Researcher: The target is a four helix bundle protein from Bacteroidota.

Target sequence: MAKIGRFEDLQVWQGGMDLCKHVYCLTNTDAFSKDFGLKDQIRRSAISIPSNISEGFERDSQKQFLYFLAIAKGSCGEVRTQIQLAFELDYISDEDLEVIKTKCIDTSKQLSGFIAYLKKFEGKIK

Starting binder: ESALERLLSKRLSPGDLGIAMALTNFIKRVSIESPEETYKMIAEMVKAFIPDVDEEAVIEALRQD

Modelled complex:
Amino acid sequence: MAKIGRFEDLQVWQGGMDLCKHVYCLTNTDAFSKDFGLKDQIRRSAISIPSNISEGFERDSQKQFLYFLAIAKGSCGEVRTQIQLAFELDYISDEDLEVIKTKCIDTSKQLSGFIAYLKKFEGKIK
Amino acid sequence: ESALERLLSKRLSPGDLGIAMALTNFIKRVSIESPEETYKMIAEMVKAFIPDVDEEAVIEALRQD
Repeated sequence: MAKIGRFEDLQVWQGGMDLCKHVYCLTNTDAFSKDFGLKDQIRRSAISIPSNISEGFERDSQKQFLYFLAIAKGSCGEVRTQIQLAFELDYISDEDLEVIKTKCIDTSKQLSGFIAYLKKFEGKIK
Repeated sequence: ESALERLLSKRLSPGDLGIAMALTNFIKRVSIESPEETYKMIAEMVKAFIPDVDEEAVIEALRQD
């Protein structure tokens, strides 16, 4: 039985993984799949979200956790920008745009709350 | 299943339980305080999810783990 309390149990990590799945599905479609540059860039930005959450969690200090969470939050902004561009290039529908934007905004809000929460322990943890 | 997990699962959704347990494990790994002070920090974190939680019950559960 897997123990609870790993970074996989964080809603924000799960949300980041779900966003990655949606980005991969969308970038495999029609015109989007043929824009290798944008496809590669948005996939890297999306993967960076859960990857930085997990890396920060596994580091042994609050300072490093906060640092990697901030990078993950920045990557949410990158994906939001890149998906807006994909929409303006007619690669995706308005519905697809709204799904990804909502997921990016929700993940970014969760990261901000998590960062603010962790800062409460400054001076009591590494 | 830890004693803390059993205690918290009665009051928290599975999602909130996962977050609370992940933070518990993180605080235990990075705390520079004594075990008892670390348990108090974790109890304070639990209050963010359950404002009226019995802090001594949380600390006792942590002692068992």

Modeller: All structures and binding effects discussed here are predicted, not measured.

Researcher: In binder helix 2, N25 hydrogen-bonds to the backbone of target G5, and F26 rests against target F65 and L118. How does N25H+F26V affect binding strength?

Modeller: Predicted binding strength decreases sharply, so the starting design remains the incumbent, our best so far. No reliable bound arrangement emerges. Histidine may miss the hydrogen bond and valine may underfill the ring's space, but their effects can't be separated.

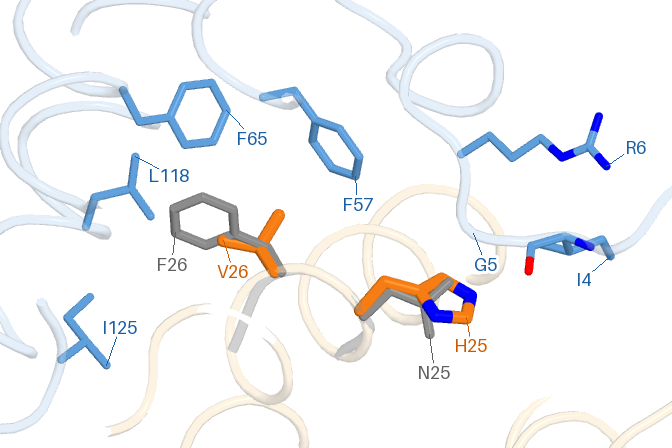
N25H+F26V is laid onto the earlier pose near target G5, F65 and L118, with old side chains gray, new ones orange and target residues blue. Dashes in these pictures mark polar contacts in a single prediction; only those that persist from model to model count as bonds in the text.

Researcher: Binder loop residue S31 grazes target K124 and I125, while M45 in helix 3 leans on target Y117. What does S31D+M45F do to the interaction?

Modeller: It greatly loosens the modelled interaction, and the mutant's placement is uncertain. A rigid ring may fit Y117 less well than flexible methionine, or the added charge may disturb the loop.

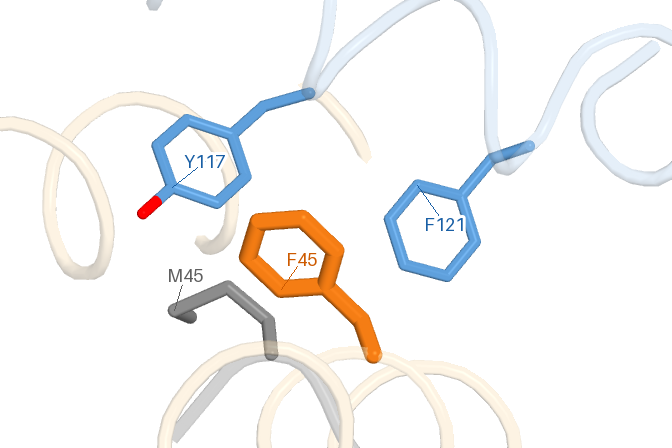
M45F is shown with target Y117 and F121.

Researcher: In binder helix 2, G15 has no lasting contact, while A22 nestles against target G5, L10 and F57. Would swapping the incumbent for G15M+A22Q improve our hit?

Modeller: No, a large predicted setback, with no dependable binding mode. Glutamine is plausibly too big for alanine's niche, though the methionine could also contribute.

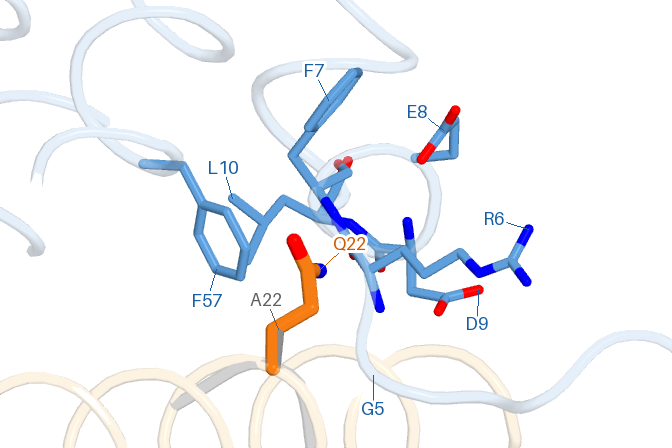
A22Q is overlaid on the earlier pose beside target G5, L10 and F57.

Researcher: Binder I19, in helix 2, touches target Q11, and S31 skims target K124 and I125. Which way does binding move with I19Y+S31E?

Modeller: Downward: predicted binding deteriorates. The new contacts are unresolved. Tyrosine may be too bulky beside Q11, or an acidic side chain may be unwelcome at binder position 31.

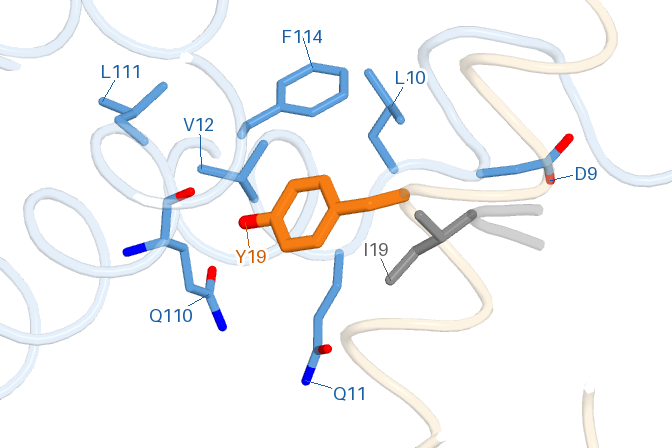
I19Y appears with target L10, Q11 and F114.

Researcher: Binder L17, also in helix 2, only brushes target I4. What is the impact of L17Y on binding strength?

Modeller: Computed binding strength decreases, and the mutant finds no convincing position. Such a light contact hardly explains this, though there may be little room for an aromatic ring.

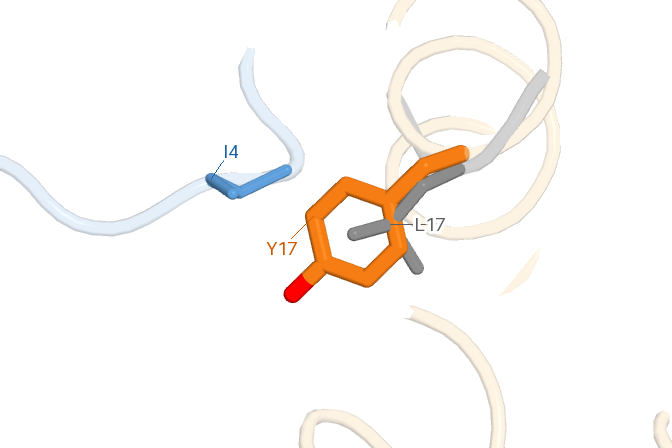
L17Y is superimposed on the earlier pose next to target I4.

Researcher: Binder A22 meets target G5, L10 and F57, and F26 meets target F65 and L118. What does A22P+F26I do to the interaction?

Modeller: It is predicted to loosen it severely, leaving no trustworthy complex. Proline lacks the backbone NH that a helix uses for hydrogen bonding and probably distorts helix 2. Losing the aromatic ring may add to the cost.

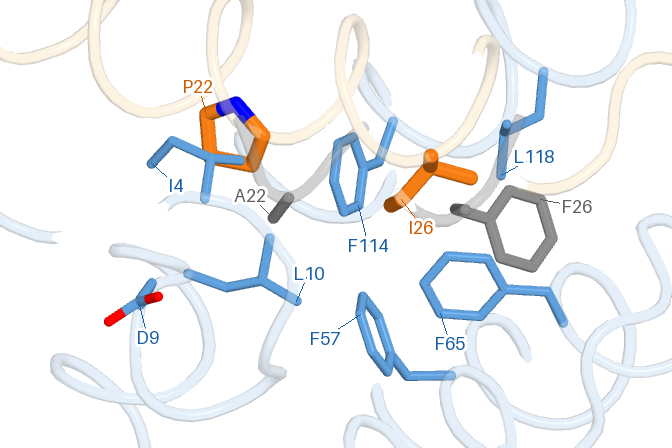
A22P+F26I is shown among target L10, F57, F65 and L118.

Researcher: Would A22W alone, changing that same alanine against target G5, L10 and F57, improve on the incumbent?

Modeller: No, a predicted setback, again without a settled placement. Here the loss belongs to binder position 22 alone, which suggests that the helix approaches the target too closely to admit a large side chain.

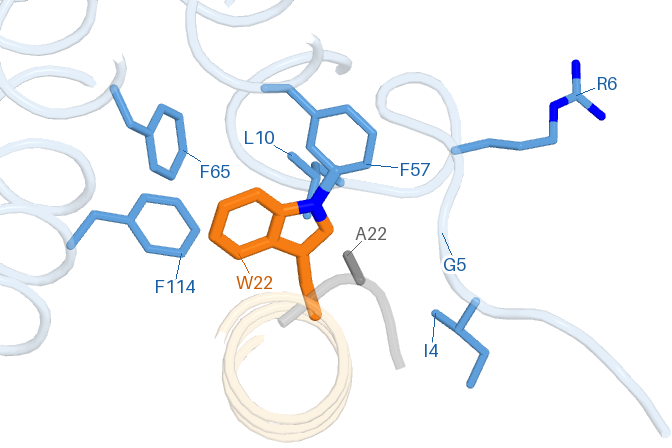
A22W appears with target G5, L10 and F57.

Researcher: Binder A22 occupies that niche, while R29, further along helix 2, hydrogen-bonds to the backbone of target F57 and R59 and forms a salt bridge with target D60. In which direction does A22R+R29M take binding?

Modeller: Steeply downward in the prediction, with no credible docked structure. Arginine probably crowds the niche, and methionine can supply neither the charge nor the side-chain hydrogen-bond donors of R29. Either could dominate.

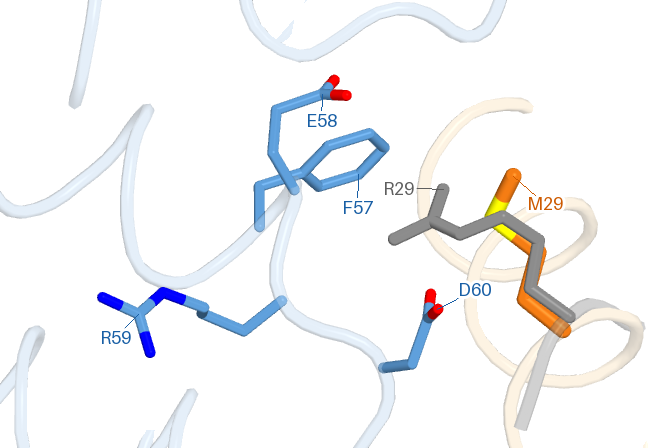
R29M is laid onto the earlier pose near target F57, R59 and D60.

Researcher: Binder loop residue I32 lies against target K126. How does I32E affect binding strength?

Modeller: Predicted strength decreases, and the bound geometry is unclear. Glutamate beside lysine might suggest a salt bridge, but perhaps this spot depends more on nonpolar contact with the lysine's carbon chain.

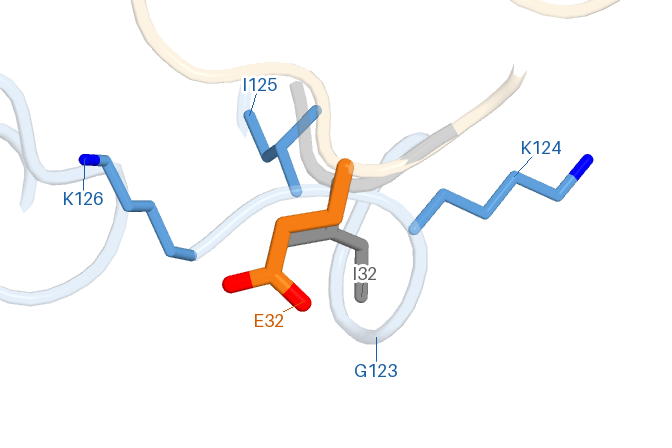
I32E is shown beside target K124, I125 and K126.

Researcher: Binder E5, in helix 1, touches target I4, and F26 contacts target F65 and L118. What does E5W+F26Q do to the interaction?

Modeller: It loosens the computed interaction considerably, and no new contacts can be trusted. Polar glutamine likely suits that hydrophobic patch poorly, although the bulky tryptophan may share the blame.

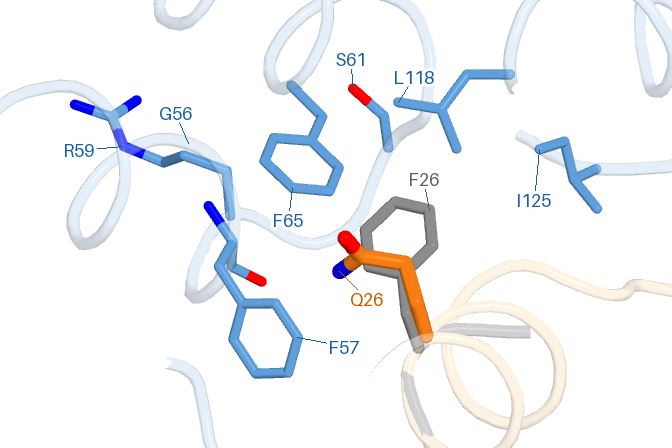
F26Q is overlaid on the earlier pose among target F57, F65 and L118.

Researcher: Binder F26 fills that patch. A turn later, V30 touches target D60, S61 and I125 and shares a backbone hydrogen bond with target K126. Would F26Y+V30N improve our hit?

Modeller: No, a modelled setback, with the binder's position left in doubt. Both mutations put polar groups where nonpolar ones were, and burying them without partners may be costly.

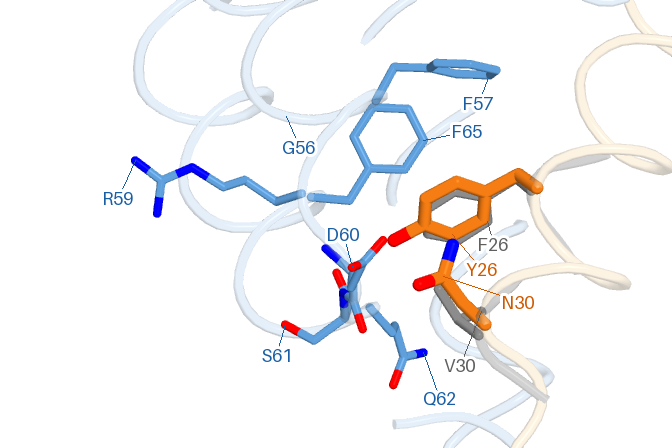
F26Y+V30N is superimposed on the earlier pose near target D60, S61 and F65.

Researcher: Binder E5 sits against target I4, and M41 in helix 3 against target F121 and K124. Which way does binding go with E5Q+M41L?

Modeller: Upward: predicted binding improves, and this becomes the incumbent. Q5 still touches I4 and adds hydrogen bonds to the backbone of target A2 and I4, while L41 rests on K124. Binder F26 also gains target Q62, and binder A48 gains target Y117. Glutamine's amide can donate hydrogen bonds where glutamate cannot, which may help, but neither mutation is seen alone.

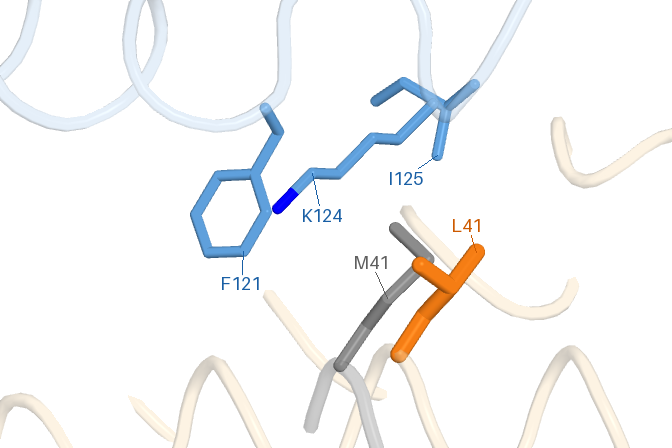
M41L appears with target F121, K124 and I125.

Researcher: At the binder's N-terminus, E1 just reaches target M1, and F26 now lies against target Q62 and F65. What is the impact of E1R+F26G?

Modeller: Expected binding strength decreases greatly, without a well-defined complex. Glycine removes the ring and favors helices poorly, a likely cause, though the charge reversal can't be excluded.

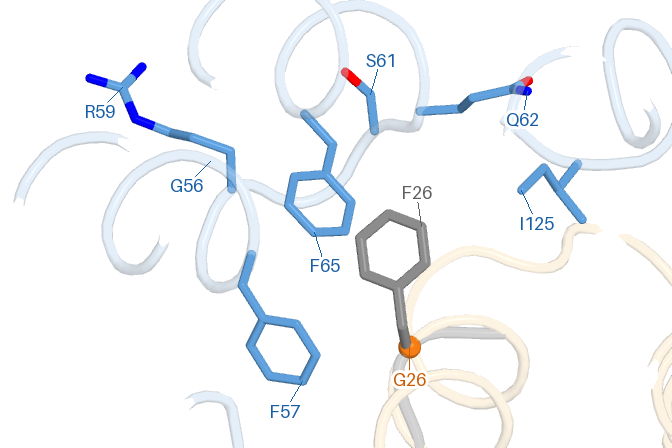
F26G is laid onto the earlier pose beside target F57, Q62 and F65.

Researcher: In the binder's loop, I32 contacts target K126, and E33 has no consistent partner. What does I32T+E33L do to the interaction?

Modeller: It tightens the predicted interaction, so both mutations join the incumbent. T32 keeps the K126 contact, L33 grazes target K124, and binder I19 gains target L10. These small shifts don't clearly explain the gain. The loop may prefer uncharged residues, consistent with the earlier acidic mutants there.

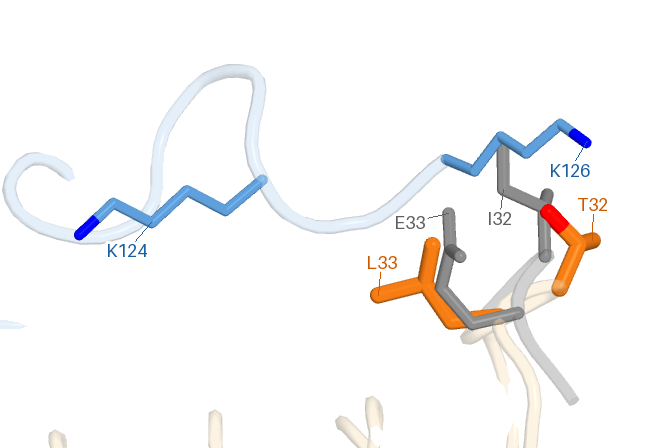
I32T+E33L is shown with target K124 and K126.

Researcher: In this incumbent, binder V30 rests on target D60. Would switching to V30M improve our hit?

Modeller: No, a major predicted setback. M30 reaches target D60, S61, I125 and K126, with a backbone hydrogen bond to the last, and binder F26 gains target L118 and I125. However, F26 loses target F57, binder I19 loses target L10, and binder R29 loses its bond to the target R59 backbone. The longer side chain may buy local contact by displacing helix 2.

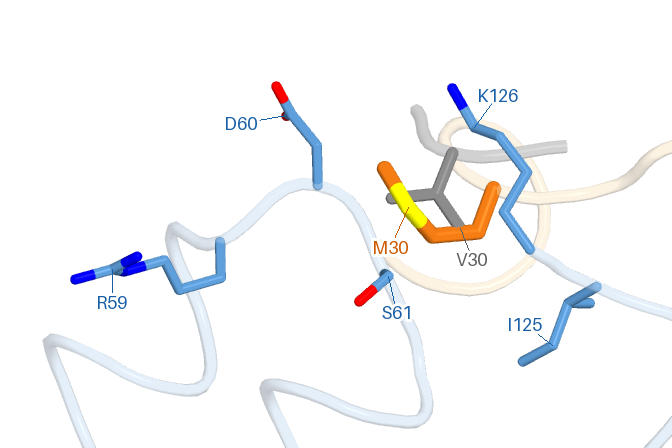
V30M appears among target D60, S61, I125 and K126.

Researcher: Binder F49, in helix 3, leans on target Y117. In which direction does F49Q move binding?

Modeller: There is essentially no predicted change, and the incumbent keeps F49. Q49 only skims Y117, while binder I19 and L41 lose target L10 and F121, respectively. The ring at 49 seems dispensable.

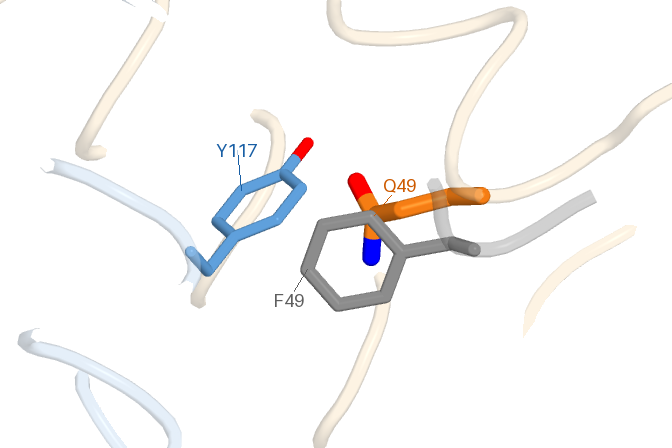
F49Q is shown next to target Y117.

Researcher: Binder I19 touches target L10 in the incumbent. How does I19D affect binding strength?

Modeller: Predicted binding strength increases greatly, making this the incumbent. D19 lies against target Q11 and hydrogen-bonds to both its backbone and its side chain. Binder D16 and the backbone of binder G15 also bond to Q11, and binder V30 gains target S61. A short carboxylate appears to anchor a polar network that isoleucine cannot.

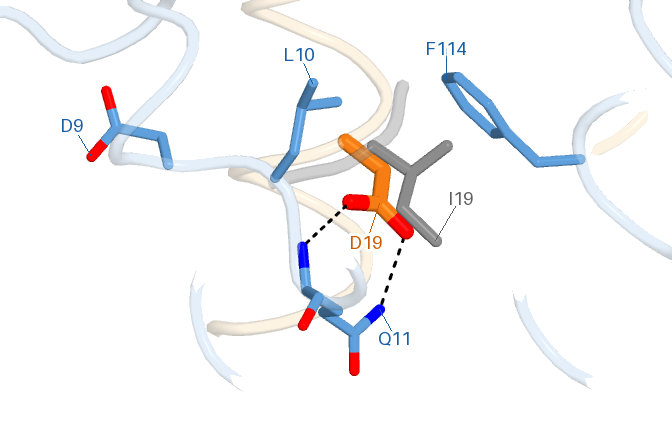
I19D appears with target D9, L10, Q11 and F114.

Researcher: Binder E1 now rests on target M1, and D19 has those bonds to target Q11. What does E1G+D19E do to the interaction?

Modeller: It markedly loosens the modelled interaction. G1 makes no stable contact. E19 still touches Q11 and bonds to its backbone but loses the side-chain bond, and binder N25 no longer nestles against target G5. Glutamate's extra methylene may spoil the geometry, though losing M1 could matter too.

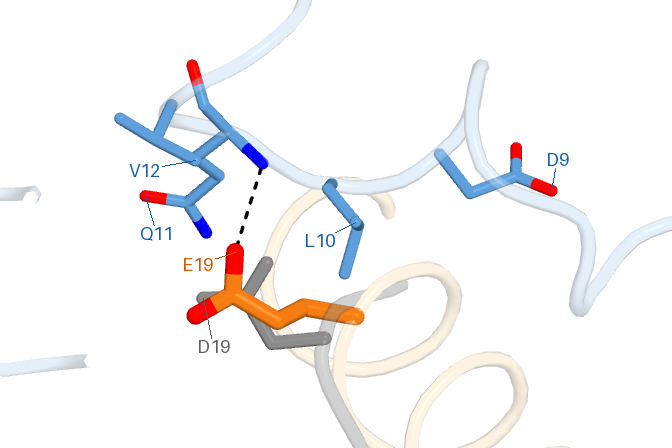
D19E is shown near target L10, Q11 and V12.

Researcher: Binder Q5 touches target I4. Binder R29 bonds to the backbone of target F57, E58 and R59, lies along E58 and pairs with D60. Would Q5W+R29N improve on the incumbent?

Modeller: No, a large computed setback. W5 contacts target M1 instead, and N29 merely rests against D60. Asparagine is probably too short for the backbone bonds and lacks the charge for the salt bridge, but tryptophan's share is unknown.

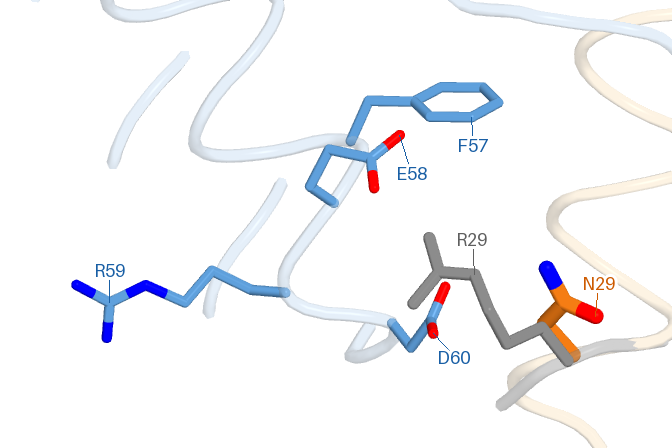
R29N appears with target F57, E58, R59 and D60.

Researcher: Which design is best overall?

Modeller: The incumbent carrying E5Q+I19D+I32T+E33L+M41L. It is predicted to bind far better than the start, with a confidently modelled interface.

Final binder: ESALQRLLSKRLSPGDLGDAMALTNFIKRVSTLSPEETYKLIAEMVKAFIPDVDEEAVIEALRQD

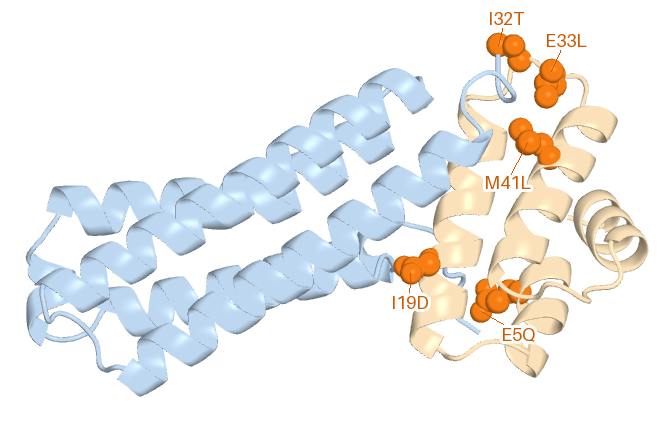
The whole final complex shows the target in pale blue and the binder in pale orange, with side chains that differ from the start as orange spheres.

Researcher: What does this target want from a binder?

Modeller: The predictions favor a closely seated helix 2. The clearest gain is a short hydrogen-bond acceptor, binder D19, facing target Q11. Binder position 22 should stay small against target G5, L10 and F57, and position 30 compact beside target D60 and S61. The predictions also favor keeping binder F26 against target F57, Q62 and F65, binder N25 at the target G5 backbone, and the long, positive binder R29 at target residues 57 to 60, although the evidence for those three comes from paired mutations.

Around that core, binder Q5, L17 and M21 cover target I4. Nonpolar binder L23, L41, M45 and A48 meet the target surface formed by F114, Y117 and F121, and the uncharged pair T32 and L33 suits the binder loop near the target's C-terminus.

The predictions argue against extra bulk at binder positions 17, 22 and 30, and against glutamate at 32. Less directly, they also discourage acids at 31, longer side chains at 19, and helix breakers in the middle of helix 2. More contact at one position is no gain if it unseats the rest.